The target was a putative LSM domain-containing protein from the Pentapetalae, a group of flowering plants: MHFFAEEVIVLLIDDRKVYGCLRSLDHHGNIVLEGARERIIVGDLYCDVPLGLFVIRGESSILIGQLRFGMEDLPEDMMCVSEEEIKKAQKVEKEAKDLKSFMMKRMGFLDFLD

The starting design was a minibinder of 76 residues: GPLPELEIEEKEVGKLIRLDVYVKPGGKTLLSTWYGASKEYIERFKAIVEKYKDKVKDEEDYKKVVKELRKIILNN

All structures and binding effects described here were predicted by computation, and none was measured.

The site lay along an exposed strand edge of the target. The binder's third strand ran beside it, making backbone hydrogen bonds to target I62, I64, Q66 and R68. The binder's second helix covered a hydrophobic patch formed by target I9, L11 and L63 and extended to the loop carrying target F69. Each candidate was made from the best design so far, called the reference, and compared with it.

## Candidate 1: positions 32 and 37

The first candidate carried S32->N + A37->P. S32, in the third strand, grazed target Q66. A37, in the following loop, packed against target I62 and shared a backbone hydrogen bond with it. With both changes, the binder was predicted to hold the target more firmly, and it became the reference.

N32 lightly touched target Q66, R68 and F69. P37, lacking an amide hydrogen, gave up the bond but packed on target S61 and I62. Binder L31 also gained contact with target F69, and binder W34 with target I9 and I64. Broader packing may have outweighed the lost bond, though neither change could be credited alone.

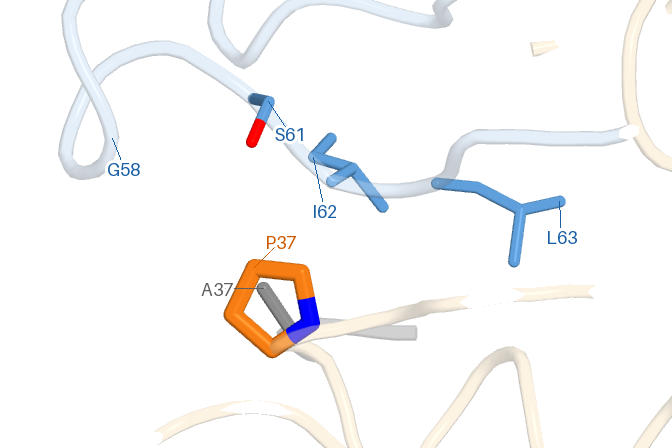
A37->P beside target S61 and I62, with the old side chain in gray, the new one in orange and target residues in blue. These views use one predicted model apiece and draw its polar contacts as dashes; only those that persist from model to model count as bonds in the text.

## Candidate 2: position 35

Y35->F altered a third-strand residue that packed on target L25 and I64 and paired with the I64 backbone. The modelled interaction lost much of the reference's strength, and the change was dropped.

No reliable binding pose emerged. Phenylalanine lacks only tyrosine's hydroxyl, which suggested that this group mattered, although the known contacts did not show why.

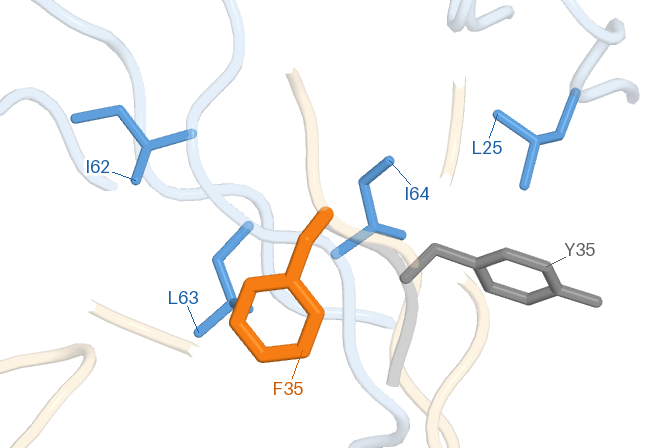
Y35->F, laid onto the reference pose, near target L25 and I64.

## Candidate 3: position 31

L31->E replaced a third-strand leucine that packed on target F69 and bonded through its backbone to target R68. Set against the reference, the predicted affinity came out far behind, so L31 stayed.

E31 kept the backbone bond but lost F69, and binder W34 lost target I9 and I64. A charged carboxylate was probably a poor substitute for leucine against an aromatic ring.

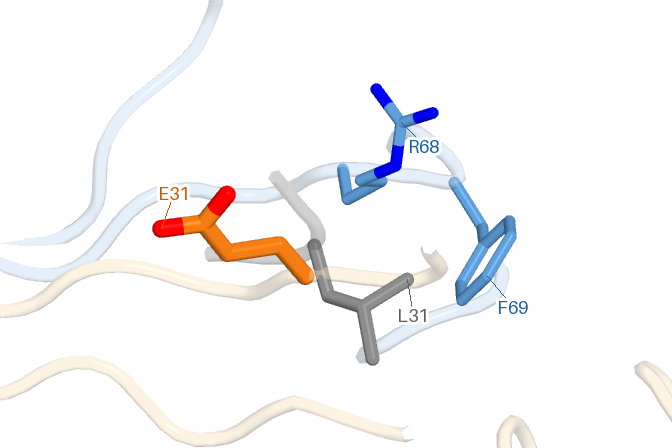
L31->E beside target R68 and F69.

## Candidate 4: positions 13 and 33

This candidate combined V13->T + T33->Q. V13, in the first strand, brushed target H27, while T33, in the third, bonded through its backbone to target Q66. Versus the reference, the variant was predicted to be a much weaker binder, and it was set aside.

The complex could not be modelled with confidence. Either added polarity at 13 or the loss of a strand-favoring branched residue at 33 might have been responsible.

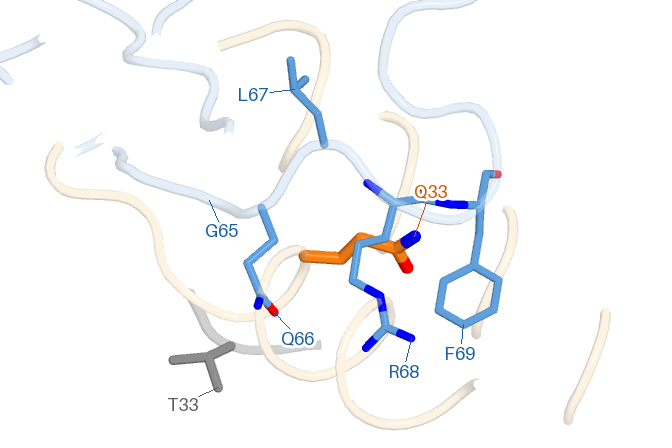
T33->Q, laid onto the reference pose, near target G65, Q66 and R68.

## Candidate 5: position 59

E59->D shortened a second-helix side chain that rested against target F69. The computed affinity was roughly maintained, and the reference was retained.

D59 still touched F69, and binder S38 gained a backbone bond to target I62. The contact with F69 apparently did not require glutamate's extra length.

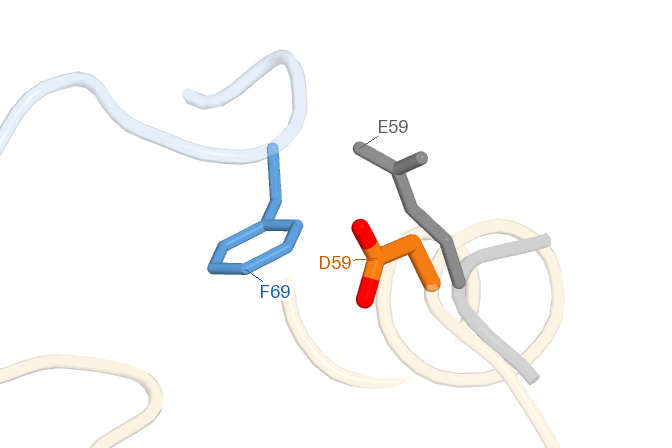
E59->D beside target F69.

## Candidate 6: position 31

L31->Q put a neutral amide in place of the leucine that packed on target F69 and bonded to target R68. With this change, the binder was predicted to hold the target far less firmly, and leucine was kept.

Like glutamate, Q31 preserved the backbone bond and lost F69. New hydrogen bonds from binder N32 and T33 to target Q66 did not compensate. Since both charged and neutral polar residues fared poorly, the likely requirement was hydrophobic character.

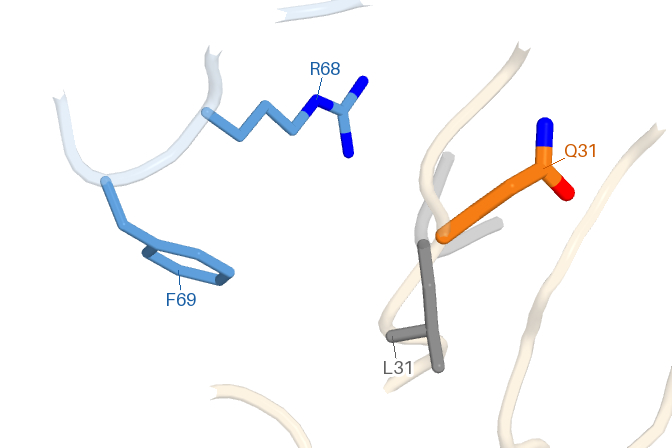
L31->Q beside target R68 and F69.

## Candidate 7: positions 16 and 36

The changes were L16->V + G36->K. L16, in the second strand, packed on target L25 and G29, and G36, in the third, skimmed target I62 and L63. The predicted interaction weakened greatly against the reference, and neither change was kept.

V16 made no stable contact, and K36 only grazed target G58, S61 and I62. The binder shifted, losing the bonds from its K15 to target H27 and its L31 to target R68. Shorter reach at 16, added bulk at 36, or both could have displaced it.

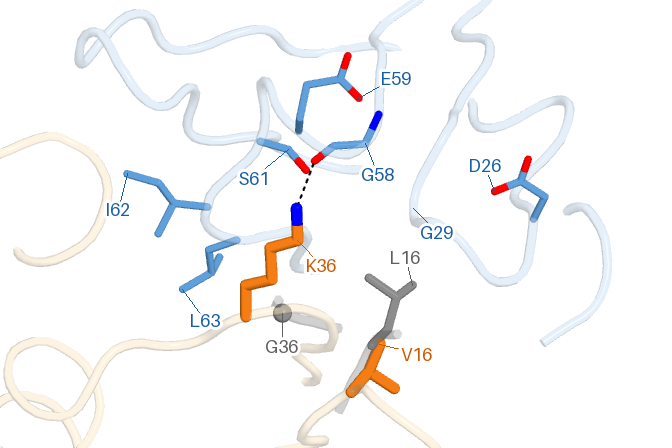
L16->V + G36->K near target G29, G58, S61 and I62.

## Candidate 8: positions 30 and 70

Next came L30->H + R70->K. L30, in the third strand, lightly touched target R68. R70, in the second helix, bonded to the backbone of target G70 and D73 and packed on target M71 and D73. The computed affinity came out behind that of the reference, which remained in place.

H30 grazed target Q66 and R68. K70 kept the hydrogen bonds and the M71 contact but no longer packed on D73. That loss may have contributed, but the two changes could not be separated.

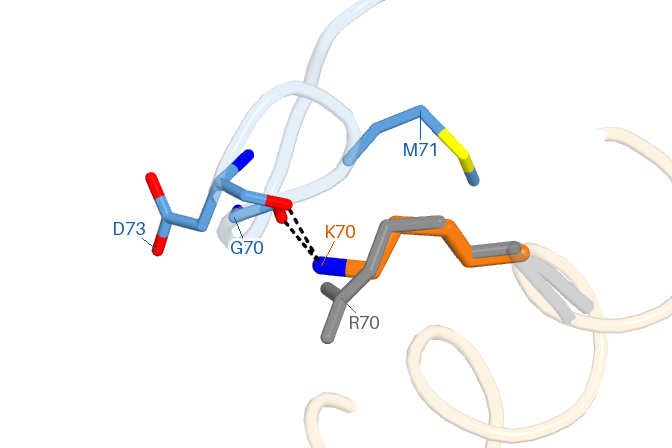
R70->K beside target G70, M71 and D73.

## Candidate 9: position 62

Y62->H changed a second-helix tyrosine that packed on target F69. Relative to the reference, this variant was expected to be a far weaker binder, and it went no further.

No dependable pose was found. The smaller, more polar histidine ring may have covered F69 poorly or supported the binder's own fold less well.

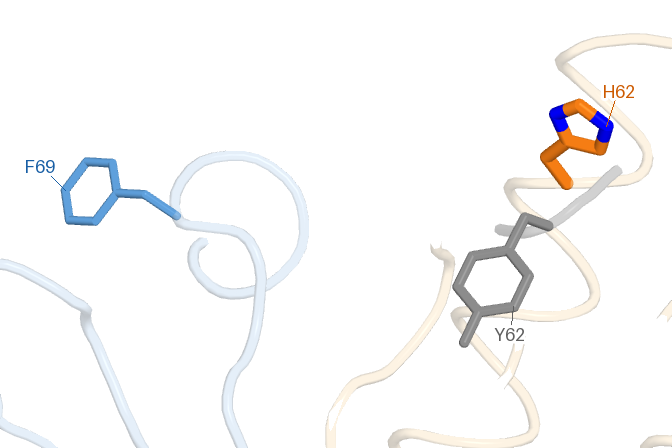
Y62->H near target F69.

## Candidate 10: position 37

P37->R replaced the loop proline that packed on target S61 and I62. The predicted affinity increased, and this candidate became the reference.

R37 restored the backbone bond to I62 and added hydrogen bonds to the backbone of target H28, G58 and S61. Binder N32 and T33 also gained bonds to target Q66, though some packing, including binder L31 on target F69, was lost. Arginine probably suited this spot because its long side chain could donate hydrogen bonds to several backbone carbonyls.

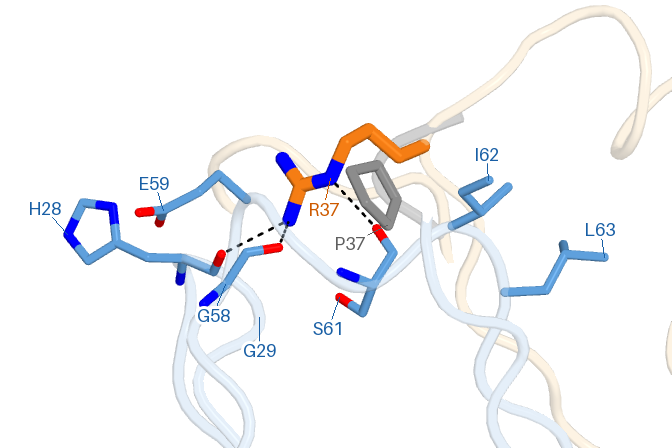
P37->R among target H28, G58, S61 and I62.

## Candidate 11: position 18

R18->L altered a second-strand residue with no consistent target contact. With leucine there, the binder held the target much less firmly in the prediction, so R18 stayed.

L18 made no stable contact either. Binder N32 and T33 lost bonds to target Q66, and binder R37 lost its bond to target S61, while some packing was gained. Any effect was presumably indirect, since contacts at position 18 could not explain it.

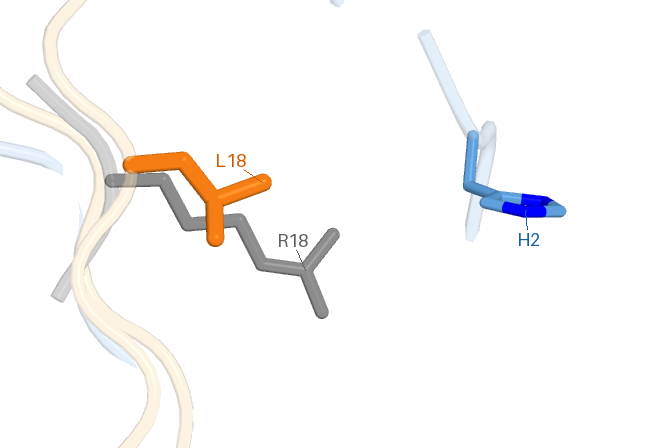
R18->L near target H2.

## Candidate 12: position 70

R70->L replaced the second-helix arginine that packed on target L67, bonded to the backbone of target R68 and G70, and formed a salt bridge with target D73. The modelled interaction gained strength, making this candidate the new reference.

L70 packed on L67 and D73 without those polar bonds. Along the same helix, binder Y62, K63 and V66 gained packing on target F69, E72 and R68, respectively. A compact hydrophobic side chain seemed to seat the helix better, which may have been worth more than a salt bridge competing with water.

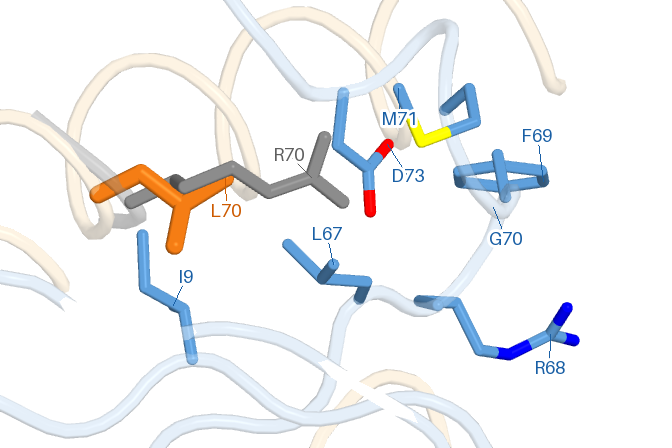
R70->L beside target L67, R68, G70 and D73.

## Candidate 13: position 73

I73->Q changed the second-helix residue lying on target I9, L11 and L63. Set against the reference, the predicted affinity fell far behind, and the change was discarded.

Q73 touched the same residues and added hydrogen bonds to the backbone of I9 and L63, but binder K63 and V66 lost packing on target E72 and R68. The new bonds probably did not repay the cost of burying an amide in a hydrophobic patch.

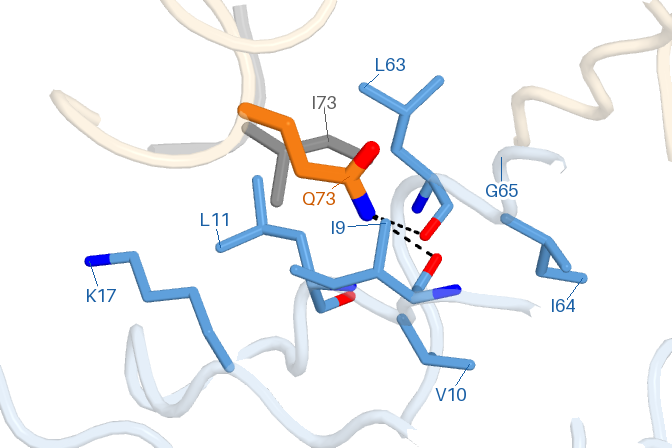
I73->Q against target I9, L11 and L63.

## Candidate 14: positions 41 and 67

This candidate paired Y41->L + K67->F. Y41, in the first helix, packed on target L11, I62 and L63. K67, in the second, touched target D73 and formed a salt bridge with target E76. The variant was predicted to be a much weaker binder than the reference and was not carried forward.

L41 no longer reached L11. F67 packed on target F69, D73 and L74 but could not form the salt bridge, and binder W34 lost target L63. Either change could have caused the decline.

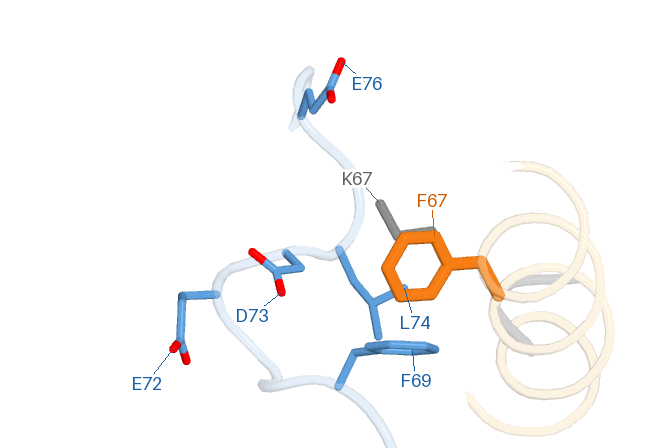
K67->F near target F69, D73, L74 and E76.

## Candidate 15: position 13

V13->T was now made alone, at the first-strand valine that brushed target H27. The computed affinity decreased sharply, and valine was kept.

As in candidate 4, no reliable pose emerged. V13->T could therefore have accounted for that earlier result, leaving the effect of T33->Q unknown. So light a contact hardly explained the loss, and the added hydroxyl may instead have disturbed the binder's own packing.

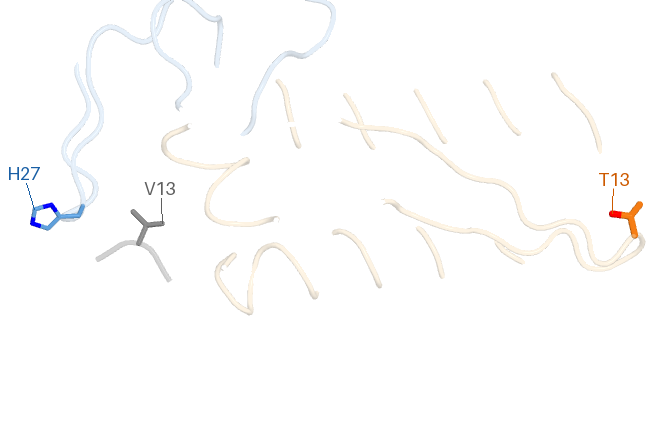
V13->T, laid onto the reference pose, near target H27.

## Candidate 16: position 70

L70->K replaced the leucine packed on target L67 and D73. With lysine, the binder was predicted to hold the target less firmly, so L70 remained.

K70 recovered the salt bridge and backbone-directed bonds that arginine had made, but binder E59 and Y62 lost target F69, and binder K63 lost its packing on target E72. Leucine had now outperformed both basic residues, supporting the inference that helix packing mattered more here than charge pairing.

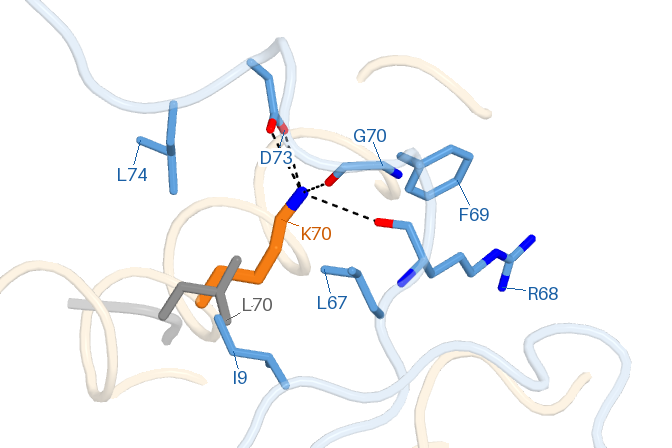
L70->K beside target L67, R68, G70 and D73.

## Candidate 17: position 34

W34->P altered the middle of the third strand, where tryptophan packed on target L63 and G65. The predicted interaction lost a great deal of strength, and the reference stood.

No pose could be assigned with confidence. Proline removed both a large packing surface and a backbone amide hydrogen, and it probably distorted the pairing strand.

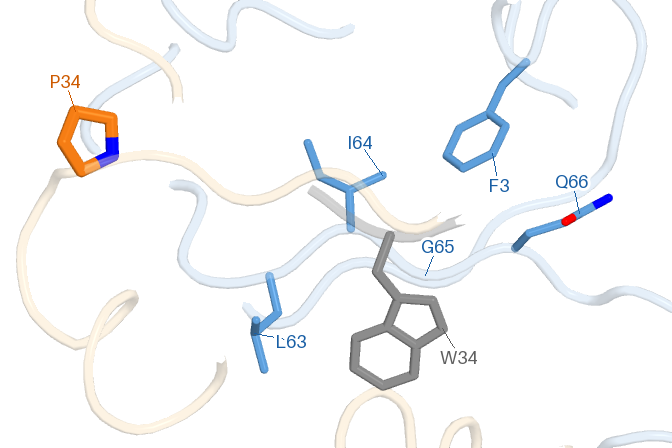
W34->P, laid onto the reference pose, near target L63 and G65.

## Candidate 18: position 59

E59->K reversed the charge of the helix residue resting on target F69. The computed affinity came out about even with the reference, and E59 was retained.

K59 kept that contact. With glutamate, aspartate and lysine performing similarly, charge appeared unimportant here.

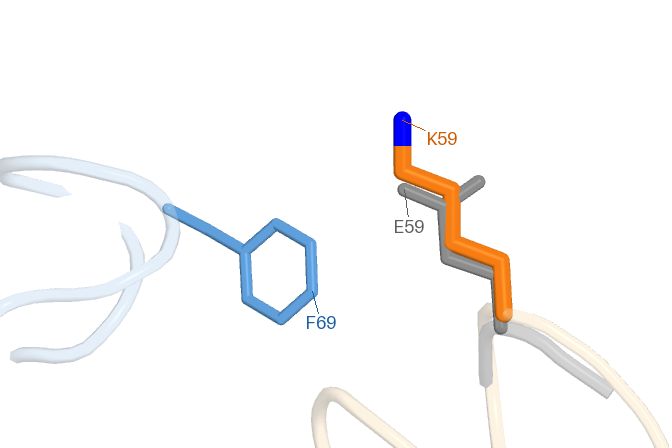
E59->K beside target F69.

## Candidate 19: position 18

R18->Y replaced the second-strand arginine, which in this reference just grazed target H2. The variant was expected to be a far weaker binder, and it was not adopted.

Y18 found no lasting contact. Binder K15 lost its bond to target H27, and binder W34 lost target L63. Both replacements at 18 had thus been costly, perhaps because arginine supported the binder's sheet, though its own target contacts offered no explanation.

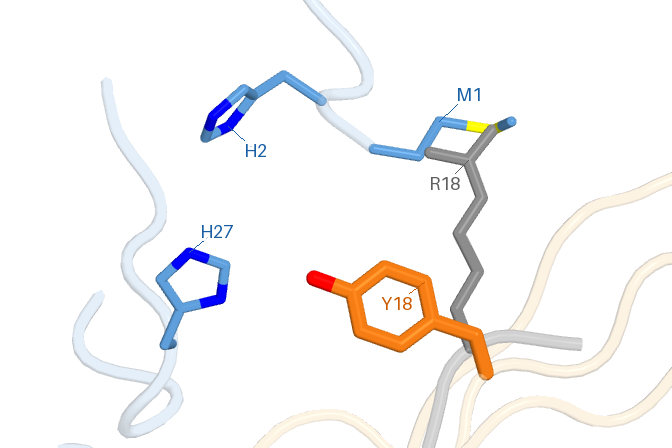
R18->Y near target M1, H2 and H27.

## What the target wanted

The best design was candidate 12, carrying S32->N + A37->R + R70->L relative to the start. It had a confidently modelled interface and was predicted to bind far more strongly than the starting design: GPLPELEIEEKEVGKLIRLDVYVKPGGKTLLNTWYGRSKEYIERFKAIVEKYKDKVKDEEDYKKVVKELLKIILNN

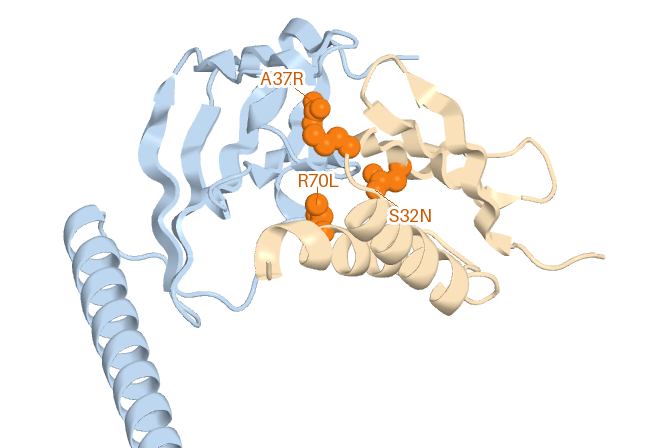
The final complex, with the target in pale blue, the binder in pale orange and the side chains that differ from the start as orange spheres.

The predictions favored an intact binder strand from 31 to 35, paired with the target's edge and retaining hydrophobic L31 and aromatic W34 and Y35. N32 bonded to target Q66, although its benefit was never isolated. Just beyond the strand, they favored arginine at 37, able to reach the target backbone at H28, G58 and S61.

On the second helix, they favored hydrophobic I73 over target I9, L11 and L63, leucine at 70 against target L67, and tyrosine at 62 against target F69. Position 59 tolerated either charge.

The predictions argued against polar residues at 31 or 73, basic residues at 70, proline at 34, phenylalanine at 35 and histidine at 62. They also favored keeping V13 and R18, even though these scarcely met the target. Added hydrogen bonds accompanied a predicted gain at the backbone groups around binder position 37, but predicted losses where they came at the expense of a hydrophobic side chain.